# An antibody Fv against a Streptomyces peptidoglycan binding-like domain

The target is a peptidoglycan binding-like domain-containing protein from an unclassified Streptomyces.

Target sequence: MSSAAGPVSGARVLSTGSHGGQVKDLQRRLTQINLYTGPTDGRYSTDVADAVHRYQAARGIDEDAGVYGPETRAALESETRRG

Starting Fv, numbered sequentially along each chain: VH: QVQLQQWGAGLLKPSETLSLTCAVYGGSLSGGGWSWIRQPPGKGLEWIGEIYSSGRANYNPSLKSRVTMSVDTSKNQFSLKVSSVTAADTAVYFCARRMGRRIKGLVWGKGTTVTVSS VL: QSVLTQPPSASGTPGQRVSISCSGSSSNVGQSGVWWYQQLPGTAPKLLIFFNNQRPSGVPDRFSGSKSGTSASLAISGLRSEDEADYYCAAYDISLGALVFGTGTKVTVL

This is the structural model for those sequences.
């Protein structure tokens, strides 16, 4: 098992209702792995939550389903590029 | 340590609705994902779906039209309904918890045998 | 509906090494971690290996897992009579949005 860098200090937990640049980055990363097909509008919709949930299931990440927490972020950032 | 206790009617006629409940002890529903899996006699495992304390569910697409899951946070329970059962729904049904913060897969209940008469 | 393919059976004598393959696709094993479950007769499955090759506490180190491409493997070294069970791999299928299990392998200790 490779070890990815830990969560970026200061990164916040994102969930349905979150908005802004960190959500745009998340949307772009999920698009890179074909789990999200919606707009990169910076709005954490239920579609974003569903994509995060599918990612967590595929990678065995046990954080709140559909919530982009530090372990989910660390895993996703380790395999995607900032877009 | 989380423990699961499950129950429900074990003998059904075709076209009835299967209803099973799983109670969670030693932990809260908010601490993970909650799944149902079934195993027909002598056959392999089939994931039915999972639900979270928010009520959000994700279902096996092949079963989605007949399956509903629900949570009751006040009773610390989650439930499965399968409508319009046939003999093909005869199986042992397991509830399960997706383990821990460090992701370890599923911890399973003991199972409930469901027989749909032919 | 996709399932992961396993040999239906495997066998060995005490002390031998037995390996079980798990063949999937790019939408499941190729993009997902792989879990292995042991199911003793008449009981619920028990987690044996998580995320390809990791063992939960209490699982002996004679159980090991690996993954390459769209295939995974479980190995049991130092086979013992209590290892006689059914073994299932599992992975998440991103295209289906579902957890999928392998067809199962019955291990017999001769």
């Amino acid at each position: 098992m490779s070890s990815a860098a830990g969560p970026v200090s200061g990164a916040r937990v994102l969930s349905t209702g979150s908005h802004g640049g960190q959500v745009k980055d998340l949307q772009r990363r999920l698009t890179q792995i074909n789990l999200y097909t919606g707009p990169t509008d910076g709005r954490y919709s239920t579609d974003v939550a569903d994509a995060v949930h599918r990612y967590q299931a595929a990678r065995g990440i046990d954080e709140d389903a559909g919530v982009y927490g530090p372990e989910t972020r660390a895993a996703l950032e380790s395999e995607t590029r900032r877009g | 340590q989380v423990q699961l206790q499950q129950w429900g009617a074990g003998l059904l006629k075709p076209s009835e609705t299967l209803s099973l409940t799983c109670a969670v002890y030693g932990g809260s529903l908010s601490g993970g994902g909650w799944s149902w899996i079934r195993q027909p006699p002598g056959k392999g495992l089939e994931w039915i779906g999972e639900i979270y304390s928010s009520g959000r569910a994700n279902y096996n697409p092949s079963l989605k039209s007949r399956v509903t899951m629900s949570v009751d946070t006040s009773k610390n329970q989650f439930s499965l309904k399968v409508s319009s059962v046939t003999a093909a729904d005869t199986a042992v049904y397991f509830c399960a918890r997706r383990m821990g913060r460090r992701i370890k897969g599923l911890v399973w209940g003991k199972g409930t045998t469901v027989t749909v008469s032919s | 509906q996709s399932v992961l393919t396993q040999p239906p059976s495997a066998s060995g004598t005490p002390g031998q090494r037995v390996s079980i393959s798990c063949s999937g696709s790019s939408s499941n094993v190729g993009q997902s971690g792989v879990w292995w479950y042991q199911q003793l007769p008449g009981t619920a499955p028990k987690l044996l290996i998580f995320f390809n090759n990791q063992r939960p506490s209490g699982v002996p180190d004679r159980f090991s897992g690996s993954k390459s491409g769209t295939s995974a493997s479980l190995a049991i070294s130092g086979l013992r009579s209590e290892d006689e069970a059914d073994y299932y791999c599992a992975a998440y299928d991103i295209s289906l949005g579902a957890l999928v299990f392998g067809t199962g392998t019955k291990v017999t200790v001769l």

All structures and binding effects here are computed, and none has been tested experimentally.

## The heavy chain at target His53 and Arg59

Trial 1 puts tyrosine in place of heavy-chain Asn58, a CDR-H2 residue that only grazes target His53. The modelled interaction gets much stronger, and this variant becomes the parent, the design that further edits build on. The new ring rests against target His53, probably covering it better than a small amide can. Heavy-chain Tyr52 loses its hydrogen bond to that histidine, while heavy-chain Arg101 gains one to target Arg59, and light-chain Ile94 one to target Arg54.

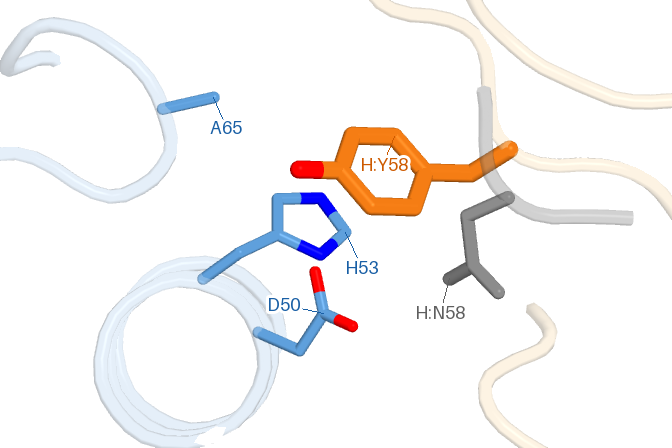
Tyrosine (orange) in place of heavy-chain Asn58 (gray), with target Asp50, His53 and Ala65 in blue. Throughout, dashed lines are the polar contacts of just the one model drawn; a bond that most other predictions lack is treated as absent in the text.

Trial 2 tries serine in place of heavy-chain Arg101 in CDR-H3. The arginine lies against target Arg59 and Gly60 and hydrogen-bonds to the backbone of each. Predicted binding is reduced, so arginine stays. Serine merely brushes target Asp62 and Glu71, and seems too short to make the same contacts.

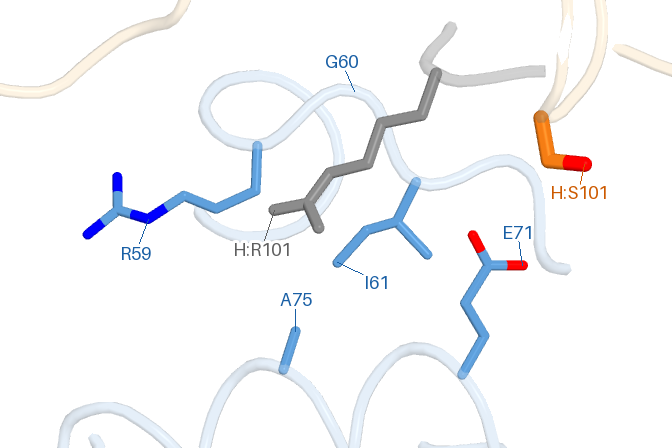
Serine in place of heavy-chain Arg101, with target Arg59, Gly60, Ile61 and Glu71.

## Both chains around target Ala58 to Gly60

In trial 3, the edit is tyrosine in place of light-chain Ser32. This CDR-L1 serine sits against target Ala58, near the end of a helix, and hydrogen-bonds to its backbone. The variant is predicted to bind far worse and is dropped. Its position on the target is too uncertain to assign contacts, though a bulky ring may simply not fit so close to the helix.

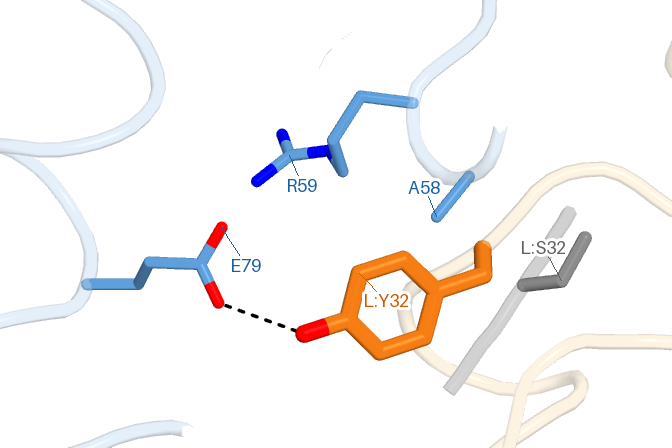
Tyrosine in place of light-chain Ser32, with target Ala58, Arg59 and Glu79.

Trial 4 uses lysine in place of heavy-chain Arg101, the residue lying along target Arg59 and Gly60. The modelled interaction gets weaker, and the parent stands. Lysine forms a salt bridge with target Asp64 instead, while other binder residues lose contacts with target Ala58, Gly60 and Ile61. Positive charge alone apparently cannot substitute for arginine's shape and hydrogen bonding.

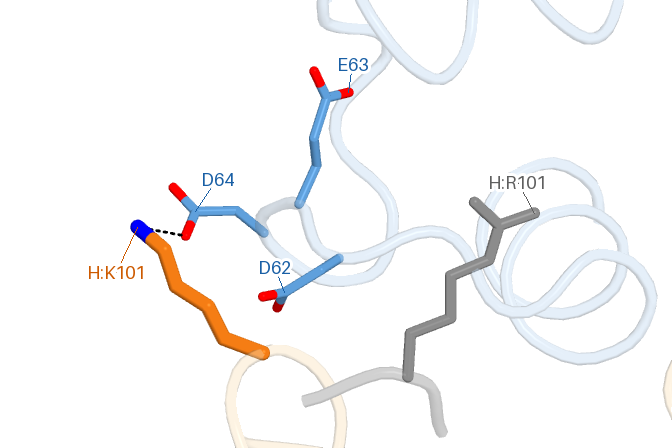
Lysine in place of heavy-chain Arg101, with the parent overlaid on the new pose near target Asp62, Glu63 and Asp64.

Trial 5 puts leucine in place of light-chain Phe51, whose ring in CDR-L2 leans on target Arg59. Predicted binding is improved, and the edit is carried forward. Leucine only skims target Arg59 and Gly60, but heavy-chain Arg101 now also contacts target Ile61. The smaller side chain may give CDR-H3 room to settle.

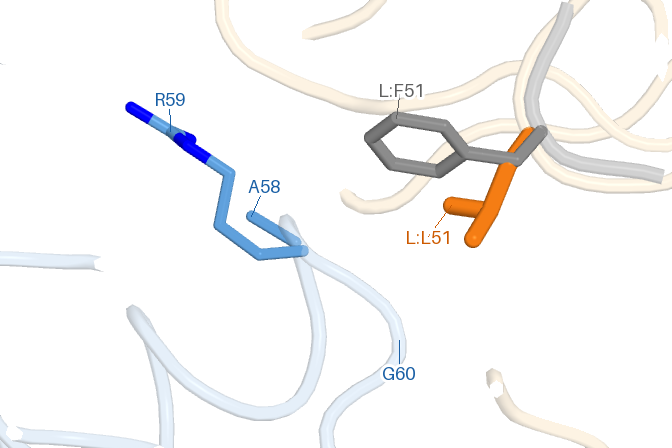
Leucine in place of light-chain Phe51, with target Ala58, Arg59 and Gly60.

## The heavy chain along the target's Gly60 to Ala65 loop

Trial 6 tests tyrosine in place of heavy-chain Arg101, which in this parent touches every target residue from Arg59 to Asp62. The edit is predicted to destabilize the complex greatly and is discarded. Tyrosine keeps only the backbone-to-backbone hydrogen bond with target Gly60. A rigid ring probably cannot follow this stretch as the long, flexible arginine does.

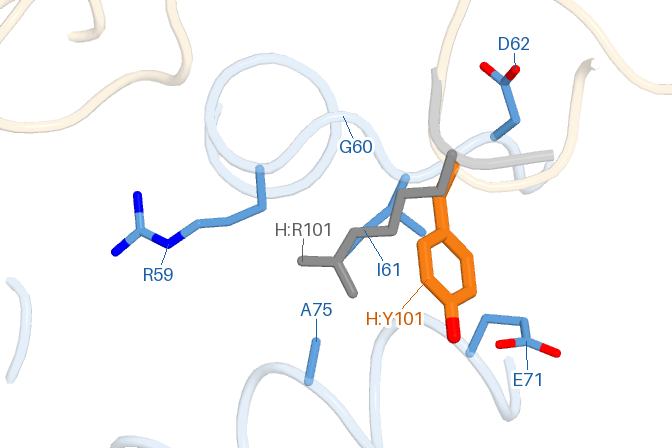
Tyrosine in place of heavy-chain Arg101, with target Arg59 through Asp62.

Trial 7 has methionine in place of heavy-chain Tyr52, a CDR-H2 residue resting on target Ala65. Predicted binding is sharply reduced, so tyrosine remains. Methionine still reaches that alanine, but heavy-chain Gly100 loses its hydrogen bond to target Asp62, and heavy-chain Arg101 loses its bond to target Arg59 and its packing against Gly60. The ring may help hold the Fv in an orientation that suits CDR-H3.

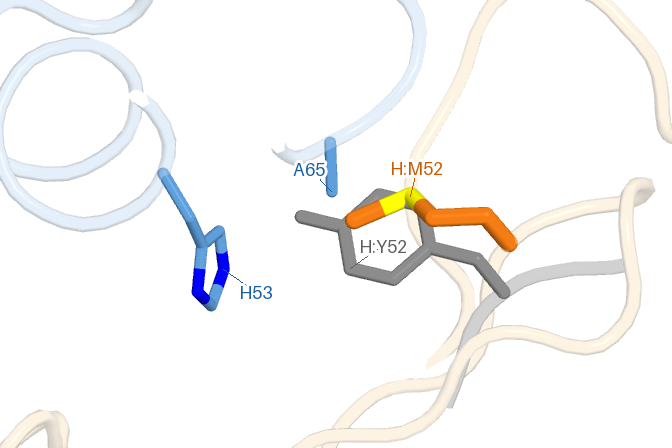
Methionine in place of heavy-chain Tyr52, with target His53 and Ala65.

Trial 8 introduces asparagine in place of heavy-chain Ile103, a CDR-H3 residue in marginal contact with target Asp62. The modelled interaction gets much weaker, and the parent is retained. Asparagine finds no consistent partner. Heavy-chain Arg101 no longer lies against target Gly60 and Ile61, and heavy-chain Arg102 loses its backbone hydrogen bond to target Asp62. The hydrophobic isoleucine likely supports the shape of its own loop.

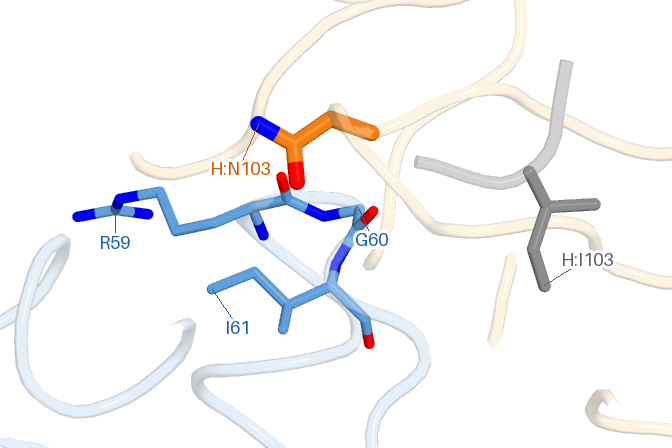
Asparagine in place of heavy-chain Ile103, with the parent overlaid on the new pose near target Arg59, Gly60 and Ile61.

## The target's His53 to Arg59 helix and nearby acidic residues

Trial 9 puts glutamate in place of light-chain Ile94 in CDR-L3. The isoleucine touches target Leu35, and its backbone hydrogen-bonds to target Arg54. This variant is predicted to bind much worse and is set aside. Glutamate contacts both residues and even forms a salt bridge with the arginine. That pairing probably fails to repay the cost of stripping water from a charge beside leucine.

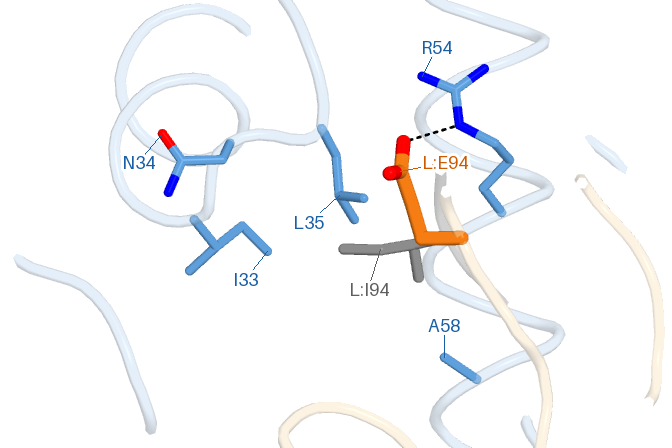
Glutamate in place of light-chain Ile94, with target Leu35, Arg54 and Ala58.

Trial 10 tries glutamate in place of heavy-chain Arg101, reversing the charge that lies along target Arg59 to Asp62. Predicted binding is reduced, and the parent stays. Glutamate makes only glancing contact with target Asp62 and Glu71, and the backbone of heavy-chain Arg102 loses its bond to that aspartate. Loss of arginine's reach and hydrogen bonding is again the likely cause, perhaps with added repulsion between acids.

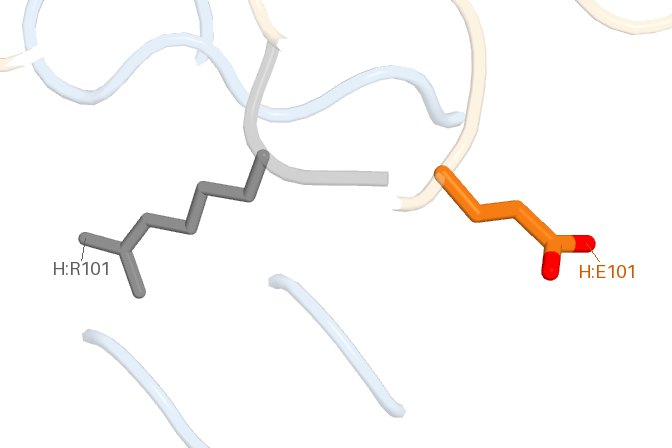
Glutamate in place of heavy-chain Arg101, with the parent overlaid on the new pose and no target residue near enough to draw.

Trial 11 returns asparagine in place of heavy-chain Tyr58, whose ring now spans target His53 and Ala65. The reversal is predicted to destabilize the complex strongly, so tyrosine is kept. Asparagine and heavy-chain Tyr52 both hydrogen-bond to target His53, yet CDR-H3 loses contacts with target Arg59, Gly60 and Asp62. Together with trial 1, this suggests that aromatic packing here seats the Fv better than extra polar bonds do.

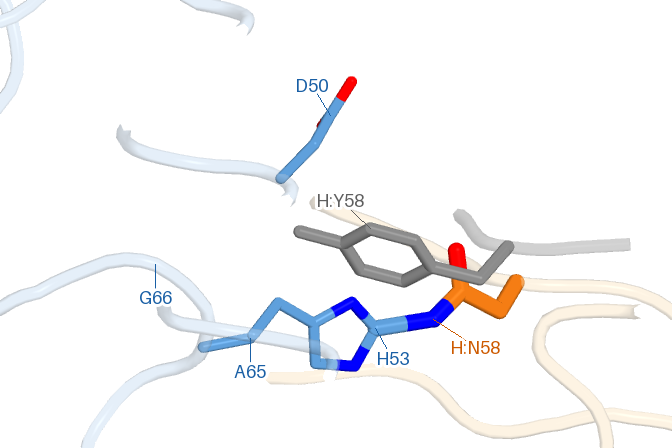
Asparagine in place of heavy-chain Tyr58, with target Asp50, His53, Ala65 and Gly66.

In trial 12, lysine stands in place of heavy-chain Arg102. This CDR-H3 arginine rests on target Asp62, hydrogen-bonds to it through its own backbone and forms a salt bridge with target Glu71. Predicted binding is essentially unchanged, and the parent keeps arginine. Lysine preserves all these contacts and adds packing against the glutamate, so either long cation seems to serve.

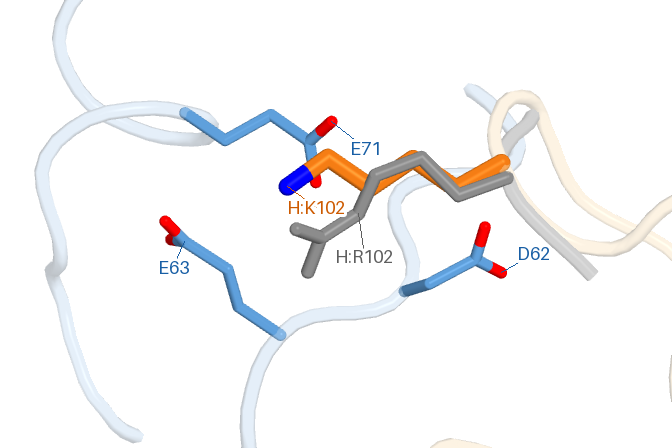
Lysine in place of heavy-chain Arg102, with target Asp62, Glu63 and Glu71.

Trial 13 uses glutamine in place of light-chain Tyr92, a CDR-L3 ring lying across target Arg54, Ala57 and Ala58. The modelled interaction gets weaker, and the edit is dropped. Glutamine reaches both alanines but loses the arginine, and heavy-chain Gly100 loses its bond to target Asp62. A broad ring probably covers this helical face better.

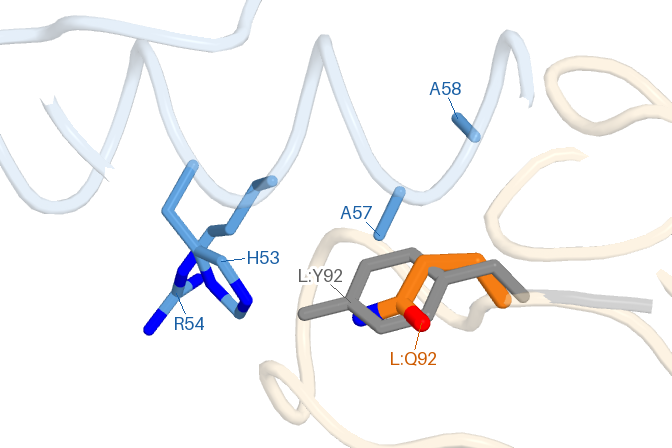
Glutamine in place of light-chain Tyr92, with target His53, Arg54, Ala57 and Ala58.

## The target backbone at Ile61 and Ala58

Trial 14 puts phenylalanine in place of heavy-chain Arg98, which hydrogen-bonds from CDR-H3 to the backbone of target Ile61. The edit is predicted to stabilize the complex, giving a new parent. Phenylalanine has no persistent target contact, but heavy-chain Arg97 gains a salt bridge with target Asp62, and light-chain Gln31 a hydrogen bond to the backbone of target Ile33. Heavy-chain Gly100 and light-chain Ile94 each lose a backbone hydrogen bond. The benefit may come from loop rearrangement, although this exchange of contacts does not clearly explain it.

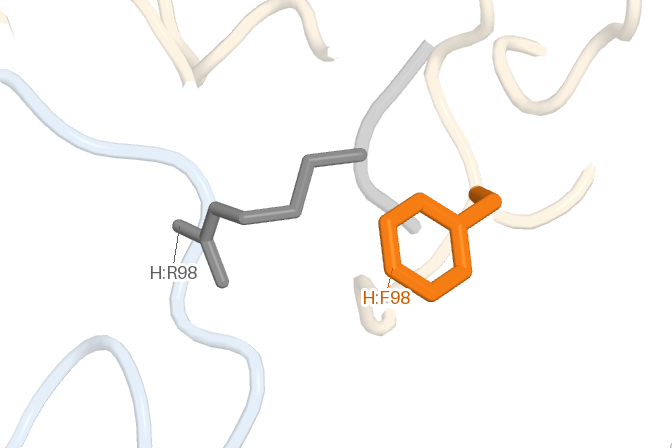
Phenylalanine in place of heavy-chain Arg98, with the parent overlaid on the new pose and no target residue within drawing range.

Trial 15 tests alanine in place of light-chain Ser32, removing the hydroxyl that bonds to the backbone of target Ala58. The variant is predicted to bind about as well, and the parent stands. Alanine still nestles against target Ala58, though that bond disappears, along with hydrogen bonds elsewhere to target Ile33, His53 and Asp62. Read alongside trial 3, this suggests that small size matters more than the hydroxyl.

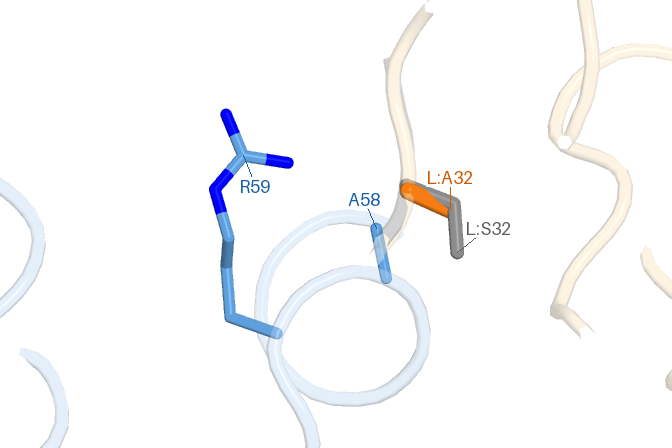
Alanine in place of light-chain Ser32, with target Ala58 and Arg59.

## The whole interface

The best design comes from trial 14 and is predicted to bind far better than the start. It carries tyrosine in place of heavy-chain Asn58, phenylalanine in place of heavy-chain Arg98 and leucine in place of light-chain Phe51.

Final Fv: VH: QVQLQQWGAGLLKPSETLSLTCAVYGGSLSGGGWSWIRQPPGKGLEWIGEIYSSGRAYYNPSLKSRVTMSVDTSKNQFSLKVSSVTAADTAVYFCARFMGRRIKGLVWGKGTTVTVSS VL: QSVLTQPPSASGTPGQRVSISCSGSSSNVGQSGVWWYQQLPGTAPKLLIFLNNQRPSGVPDRFSGSKSGTSASLAISGLRSEDEADYYCAAYDISLGALVFGTGTKVTVL

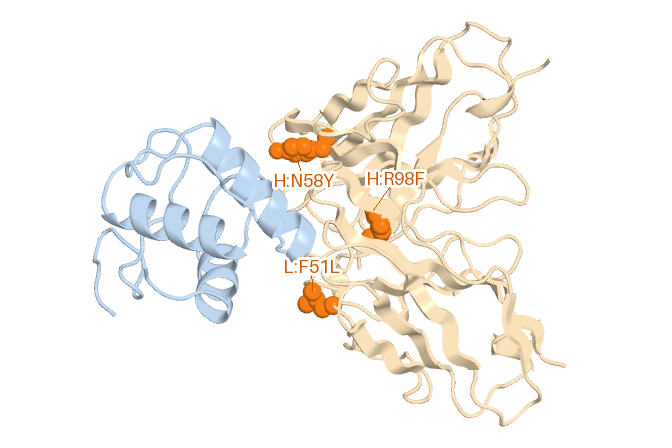
The final complex, with the target pale blue, the binder pale orange and side chains that differ from the start as orange spheres.

Along the target's helix and neighboring loops, the predictions favor aromatic and hydrophobic cover: heavy-chain Tyr52 and Tyr58 over target His53 and Ala65, light-chain Tyr92 across the helix, and light-chain Ile94 against target Leu35. Light-chain position 32 is best kept small.

Along target Arg59 to Asp62, they favor arginine at heavy-chain position 101 over every alternative tried, with arginine or lysine at 102 to pair with target Glu71. Heavy-chain Phe98 and Ile103 and light-chain Leu51 appear to provide hydrophobic support with little direct contact.

The predictions argue against a bulky ring at light-chain position 32, an acid at light-chain 94, a polar amide at heavy-chain 103, and trading the interface tyrosines for smaller side chains, even where a new hydrogen bond forms.